User: How does this nanobody sit on its target, a baseplate assembly protein from Thauera?

Target: MSERYYGKYRGMVLNNIDPMQQGRLQVQVPDVAGLAPASWAMPCVPIAGLQNGMVALPVIGSGVWIEFEQGNPEFPIWVGCFWGSAAEIPALALATPPGLPAITFQTPLQNGLTISDLPGPTGGIMLKSATGATLIVNDTGIYIQNGKGASITLLGPSVTINNGALMVT

Starting design: EVQLVESGGGQVETGGSLRLSCQASGSLSNFKIMAWFRQRPGKEREFVATIRNRDGEKTYGSSVKGRFTISRDNAKSTVYLQMNSLKPEDTAVYYCYALSRRGFSWGQGTQVTVSS

Here is the predicted structure of the unmutated complex.
Amino acid sequence: MSERYYGKYRGMVLNNIDPMQQGRLQVQVPDVAGLAPASWAMPCVPIAGLQNGMVALPVIGSGVWIEFEQGNPEFPIWVGCFWGSAAEIPALALATPPGLPAITFQTPLQNGLTISDLPGPTGGIMLKSATGATLIVNDTGIYIQNGKGASITLLGPSVTINNGALMVT
Amino acid sequence: EVQLVESGGGQVETGGSLRLSCQASGSLSNFKIMAWFRQRPGKEREFVATIRNRDGEKTYGSSVKGRFTISRDNAKSTVYLQMNSLKPEDTAVYYCYALSRRGFSWGQGTQVTVSS
């Protein structure tokens, strides 16, 4: 082990289907000569343990940050991701005005979750499906709609179904 | 922002050949890796081939190794994928990809259809 590689290196995800099912990624690391393409990078996740933790695998072609255990290029670790351009930022995140705090999780087909400090009936905590169904919880109420005309809205003491077809106070 | 434009897709019979091109809007020296990916009908996007800018090192997916060749022409800012001995399983949209120091970019894709 004559050469050590410290710090973060850019990588590209070649394969995310780990045969050992341990969250490993097969990566290309262009700044490290001789790194075998068959090498699988071990995950560094915020929390892991027996039957608990966070599982979020980058998709193929994602940009990933790679480190090496004690600088040894035979033992890569993927430690995070980066977007390629503004066009790749989740659309759900861009719906929140700049400067307002928000946390967004979104998959490629745009199923997602946003926790936002945007006030009002469209702000707050939102679950959204790719087909437009939503559940919104915020400072004005709770809003459930399936994107096909059915809804449940909780405002103050009232529950309204389908825009007033049934109201319970 | 770097633009990547693929061309050369089309229909071809089993056993045939096609050459895909990917023209970059800037110098290829700006990239660390150029690559081809593909998305077969009903499948997730998969890796096909890479070429590393620093030393020209090439890597291939197992399903295409020996049949496909990646290459580049720095003067034309173009990366190529030579596809030989094509099979119906190679039918897919083929995407060009470039990784740089500032991020990465995808092309819009070009359709390749291999008939039996």

Expert: Structures and outcomes here are model predictions, so experiments might show something different. Numbering runs sequentially along each chain.

The binder's Ala35, Phe37 and Tyr97 gather around target Met12. In CDR1, Lys32 forms a salt bridge with target Asp31, while CDR2's Arg52 and Arg54 hydrogen-bond to the backbone of the same target loop. In CDR3, Phe104 lies against target Ser62, Gly63, Phe82, Trp83, Gly84 and Glu88.

User: What does F104I do in the first trial?

Expert: It is predicted to be harmless, without improving on the start, which remains the working design. Isoleucine packs against only target Phe82 and Gly84, but a new backbone hydrogen bond with Gly84 may offset the lost ring contacts.

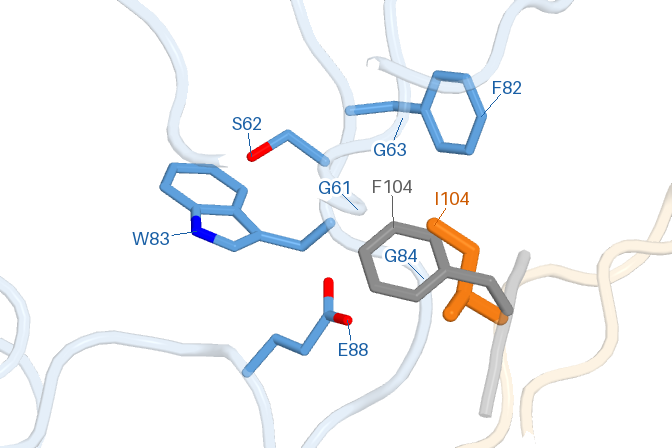
F104I near target Phe82, Gly84 and Glu88, with the old side chain gray, the new one orange and target residues blue. These views use one predicted model apiece and draw its polar contacts as dashes; the discussion ignores those that don't recur across predictions.

User: And G103L, next door?

Expert: That scores far below the working design. The CDR3 glycine only grazes target Arg10, Phe82 and Gly84, and with leucine the binder cannot be placed reliably. The loop may need glycine's small size or backbone freedom.

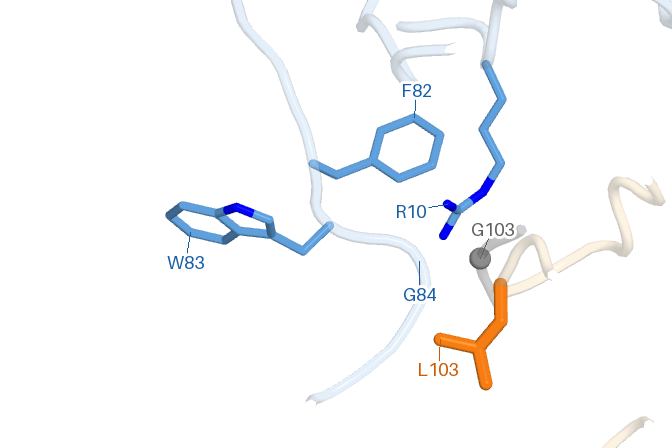
G103L beside target Arg10, Phe82 and Gly84.

User: What about R52Q+Y97N?

Expert: The pair is predicted to weaken binding greatly. It removes Arg52's hydrogen bond to the backbone of target Val32, along with the Tyr97 ring that covers target Met12 and Gly61. No dependable pose emerges, and either loss could be responsible.

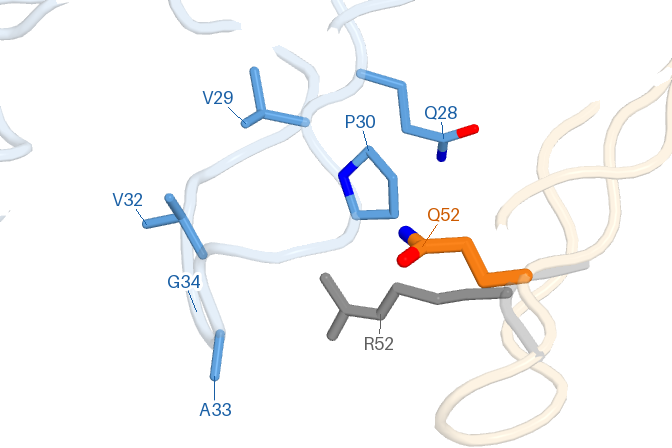
R52Q near target Gln28, Pro30 and Val32.

User: How does T50I+Y97D fare?

Expert: It is predicted to be very damaging, leaving the binder's placement uncertain. Thr50 in CDR2 only brushes target Met12, Leu14 and Gln28. Both trials replacing binder Tyr97 with a small polar residue fall sharply, suggesting that its ring matters, though neither isolates it.

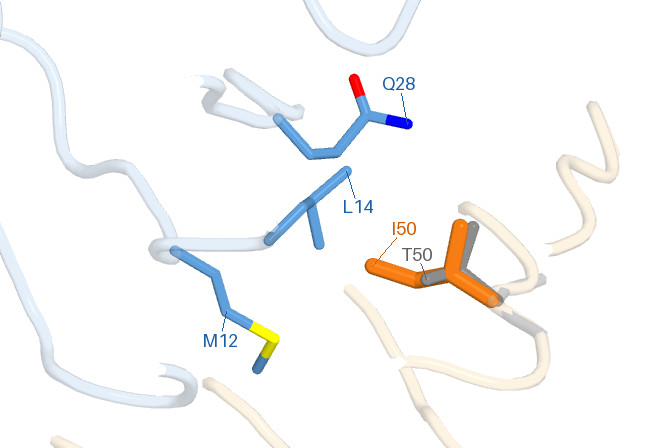
T50I near target Met12, Leu14 and Gln28.

User: What happens with A35V+R101K?

Expert: These changes are predicted to destabilize the complex severely. Binder Ala35 touches target Met12, and Arg101 bonds through its backbone to target Arg10. Lysine could keep such a bond, so crowding by valine is plausible, but there is no trustworthy pose to check.

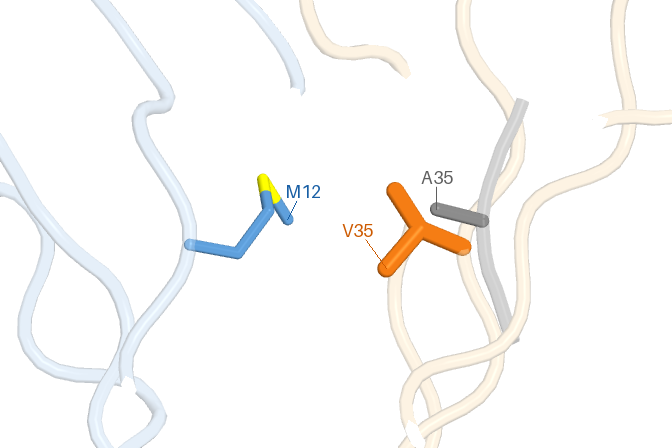
A35V beside target Met12.

User: And R102Y?

Expert: It is predicted to be tolerated, and the working design stays. Either side chain at this CDR3 position merely skims target Arg10, which may explain the indifference.

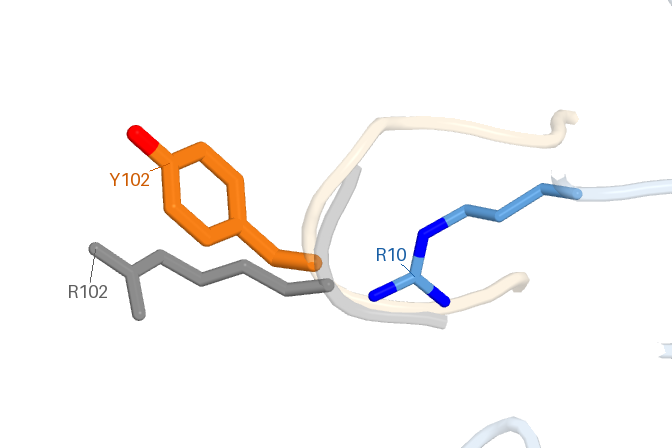
R102Y beside target Arg10.

User: What about R102Y+G103V?

Expert: This scores far below the working design, with no reliable placement. Since R102Y alone is neutral, the likely cause is again the loss of binder Gly103, near target Phe82 and Gly84.

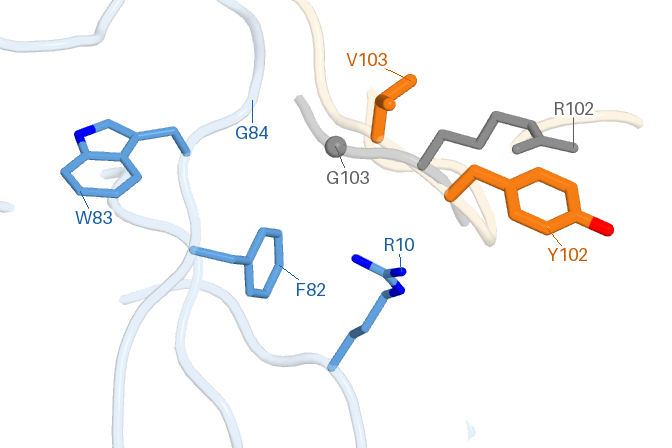
R102Y+G103V near target Arg10, Phe82 and Gly84.

User: How does I33L+F104Y do?

Expert: It is predicted to strengthen binding and becomes the working design. Leu33 in CDR1 keeps the contacts with target Gln28 and Pro30 and also reaches Met12, while binder Ala35 loses that contact. Tyr104 preserves the ring's packing and adds hydrogen bonds to target Glu88 and the Gly84 backbone. A hydroxyl suits a neighboring carboxylate, but either change could supply the gain.

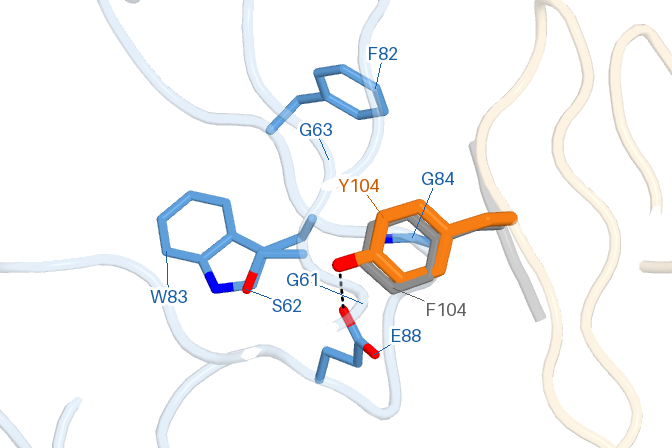
F104Y among target Phe82, Trp83, Gly84 and Glu88.

User: What does T59G+L99Y do from there?

Expert: It is predicted to be very harmful, and the pose becomes uncertain. Glycine removes the CDR2 side chain resting on target Pro37, while tyrosine may be too bulky where CDR3's Leu99 meets target Pro30 and Phe82. Their effects cannot be separated.

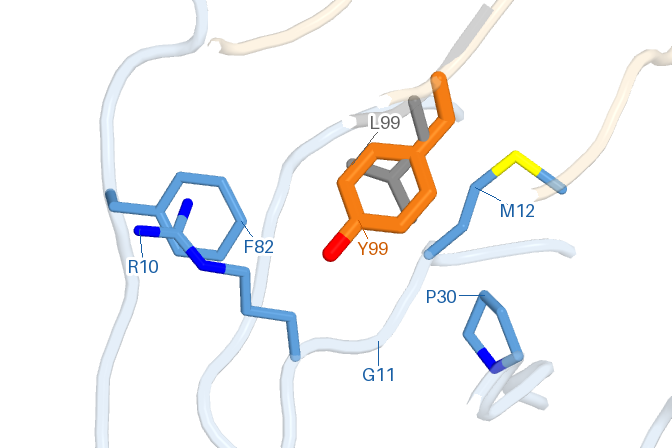
L99Y near target Met12, Pro30 and Phe82.

User: And G103L on this working design?

Expert: Again it scores far below. Here leucine packs against target Gly84, and binder Arg102 gains a backbone bond to target Arg10, but Tyr104 loses its backbone-to-backbone bond with Gly84. Filling the space beside glycine seems to disturb the loop's fit.

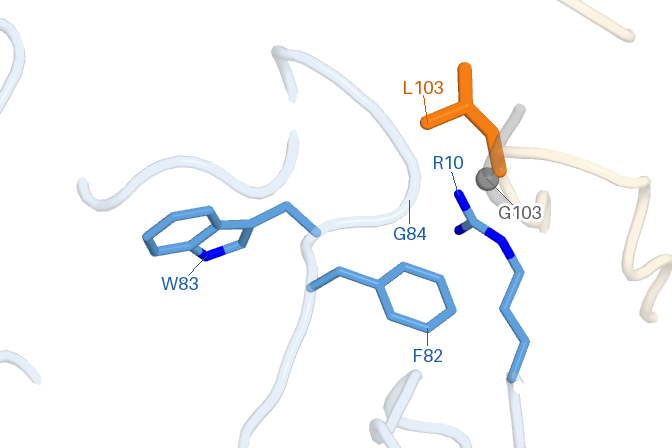
G103L near target Arg10, Trp83 and Gly84.

User: What about L99M?

Expert: This change is predicted to stabilize the complex and is carried forward. Leucine touches target Pro30 and Phe82, whereas methionine lies against target Met12. Its flexible, unbranched chain may fit this hydrophobic surface more comfortably.

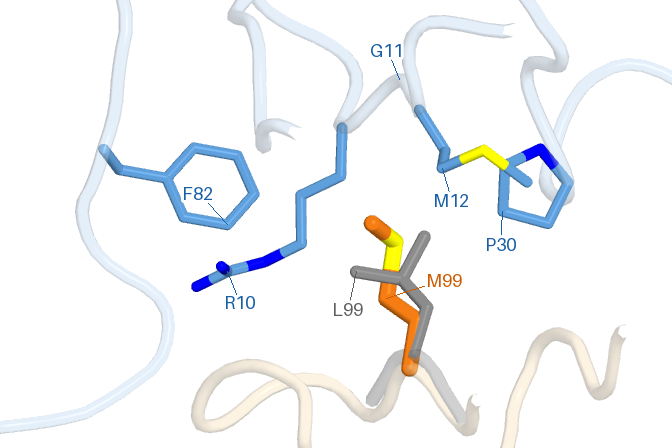
L99M among target Met12, Pro30 and Phe82.

User: How does F31L fare?

Expert: It scores about level with the working design and is not kept. Neither residue at this CDR1 position makes lasting contact with the target. Binder Tyr97 loses its hydrogen bond to target Gly61, apparently at little cost.

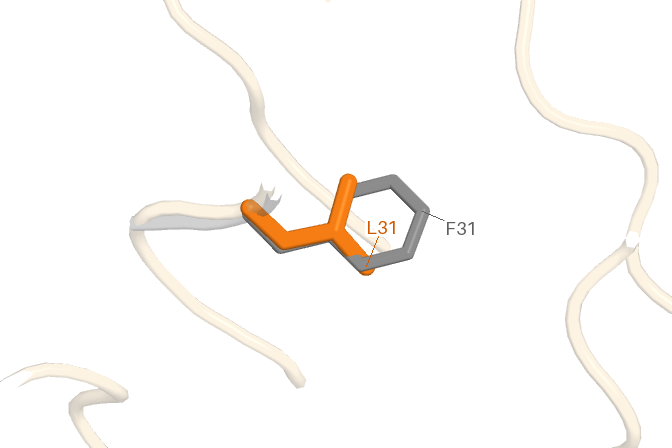
F31L, with no target residue close enough to draw.

User: And S100T?

Expert: It is predicted to be harmless but is not adopted. Both residues only graze target Arg10 from CDR3. Elsewhere, binder Arg52 gains a bond to the backbone of target Pro30 as Tyr97 loses its bond to target Gly61, perhaps an even trade.

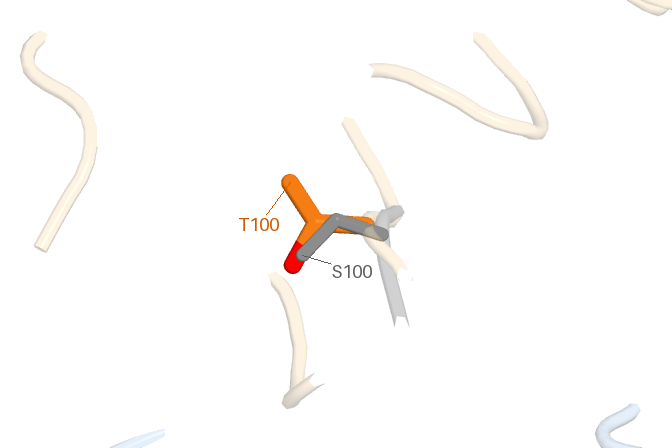
S100T, with no target residue near enough to show.

User: What happens with F31L+M34V?

Expert: The pair is predicted to be advantageous, and both changes join the working design. Neither CDR1 position touches the target steadily, before or after. However, binder Lys32 now reaches target Arg10, and binder Ala35 and Thr50 pack against target Met12. Hydrogen bonds from Thr50 to target Gln28 and from Arg52 to target Val32 disappear. Because F31L alone is neutral, M34V probably matters, alone or with it, perhaps by reseating the loop.

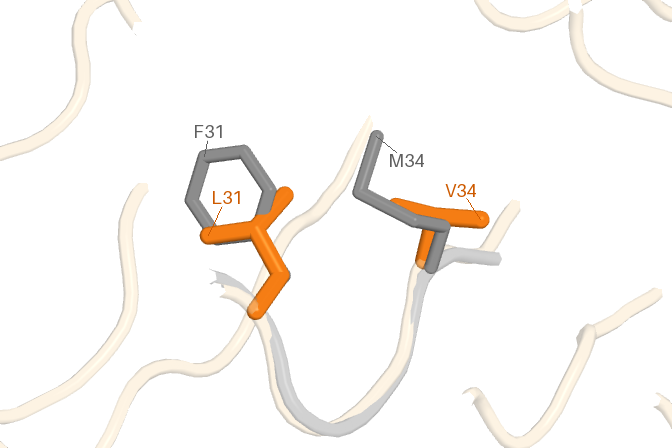
F31L+M34V, with no target residue within drawing range.

User: What about L33K+R102Y?

Expert: It is predicted to weaken binding sharply, with no dependable pose. Binder Arg102 only brushes target Gly84, and R102Y is tolerated in the starting design. Suspicion therefore falls on lysine, which puts a charge where Leu33 covers target Met12, Gln28 and Pro30.

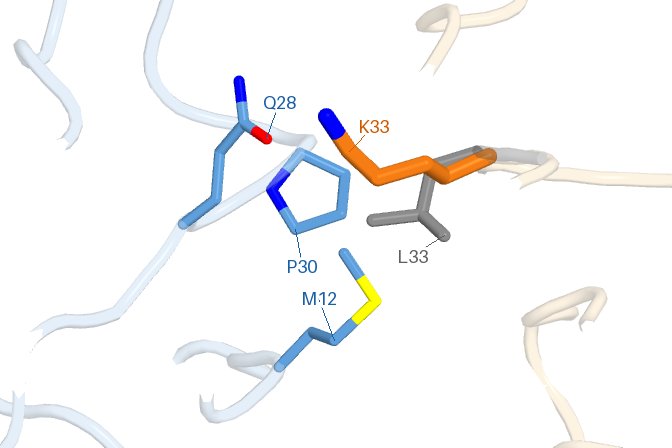
L33K near target Met12, Gln28 and Pro30.

User: And R52H+E57N?

Expert: That scores below the working design. His52 keeps arginine's contacts with target Gln28 and Pro30 but lacks its bond to the Leu35 backbone, possibly for want of reach. Asn57, also in CDR2, loses glutamate's light touch on that target loop. Binder Lys32, Leu33 and Thr50 each lose some packing too, and neither change can be singled out.

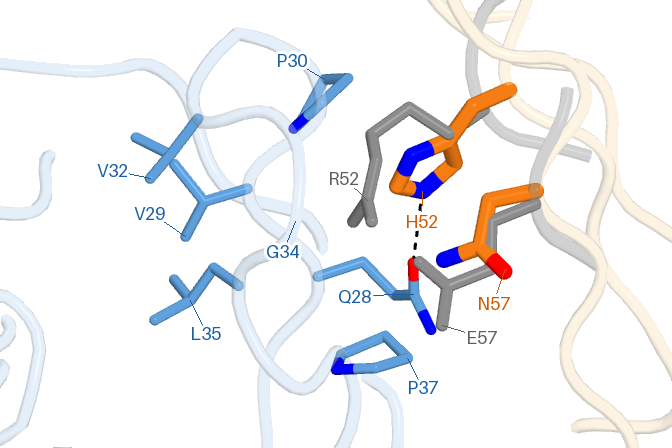
R52H+E57N near target Gln28, Pro30 and Leu35.

User: Which design comes out best overall?

Expert: The one carrying F31L+I33L+M34V+L99M+F104Y, which scores far above the start and has a confidently predicted interface.

Final design: EVQLVESGGGQVETGGSLRLSCQASGSLSNLKLVAWFRQRPGKEREFVATIRNRDGEKTYGSSVKGRFTISRDNAKSTVYLQMNSLKPEDTAVYYCYAMSRRGYSWGQGTQVTVSS

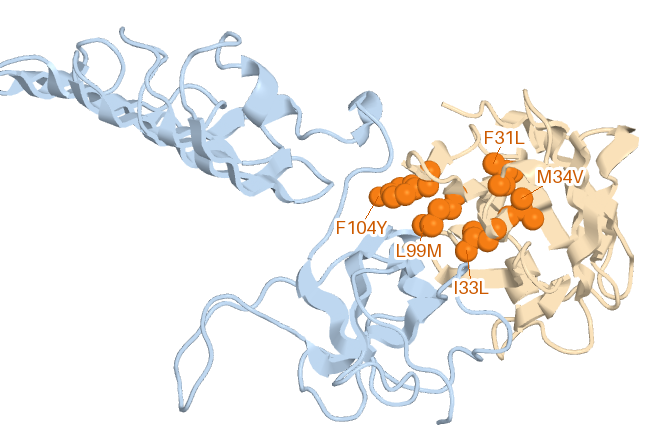
The whole final complex, with the target pale blue, the binder pale orange and side chains that differ from the start as orange spheres.

User: What does this target want from a binder?

Expert: The predictions favor a largely hydrophobic cover over target Met12, built from binder Leu33, Ala35, Phe37, Thr50, Tyr97 and a flexible Met99. Tyr104 offers a ring for the patch around target Phe82 and a hydrogen bond to Glu88. Long, basic side chains suit the target loop around Asp31: binder Lys32 makes the salt bridge, while Arg52 and Arg54 bond to its backbone. Binder Leu31 and Val34 together appear to help indirectly.

Above all, the predictions favor keeping binder Gly103. With less certainty, because these changes come in pairs, they also argue against a charge at 33, extra bulk at 35, a shorter side chain at 52, a small polar residue at 97 and an aromatic ring at 99.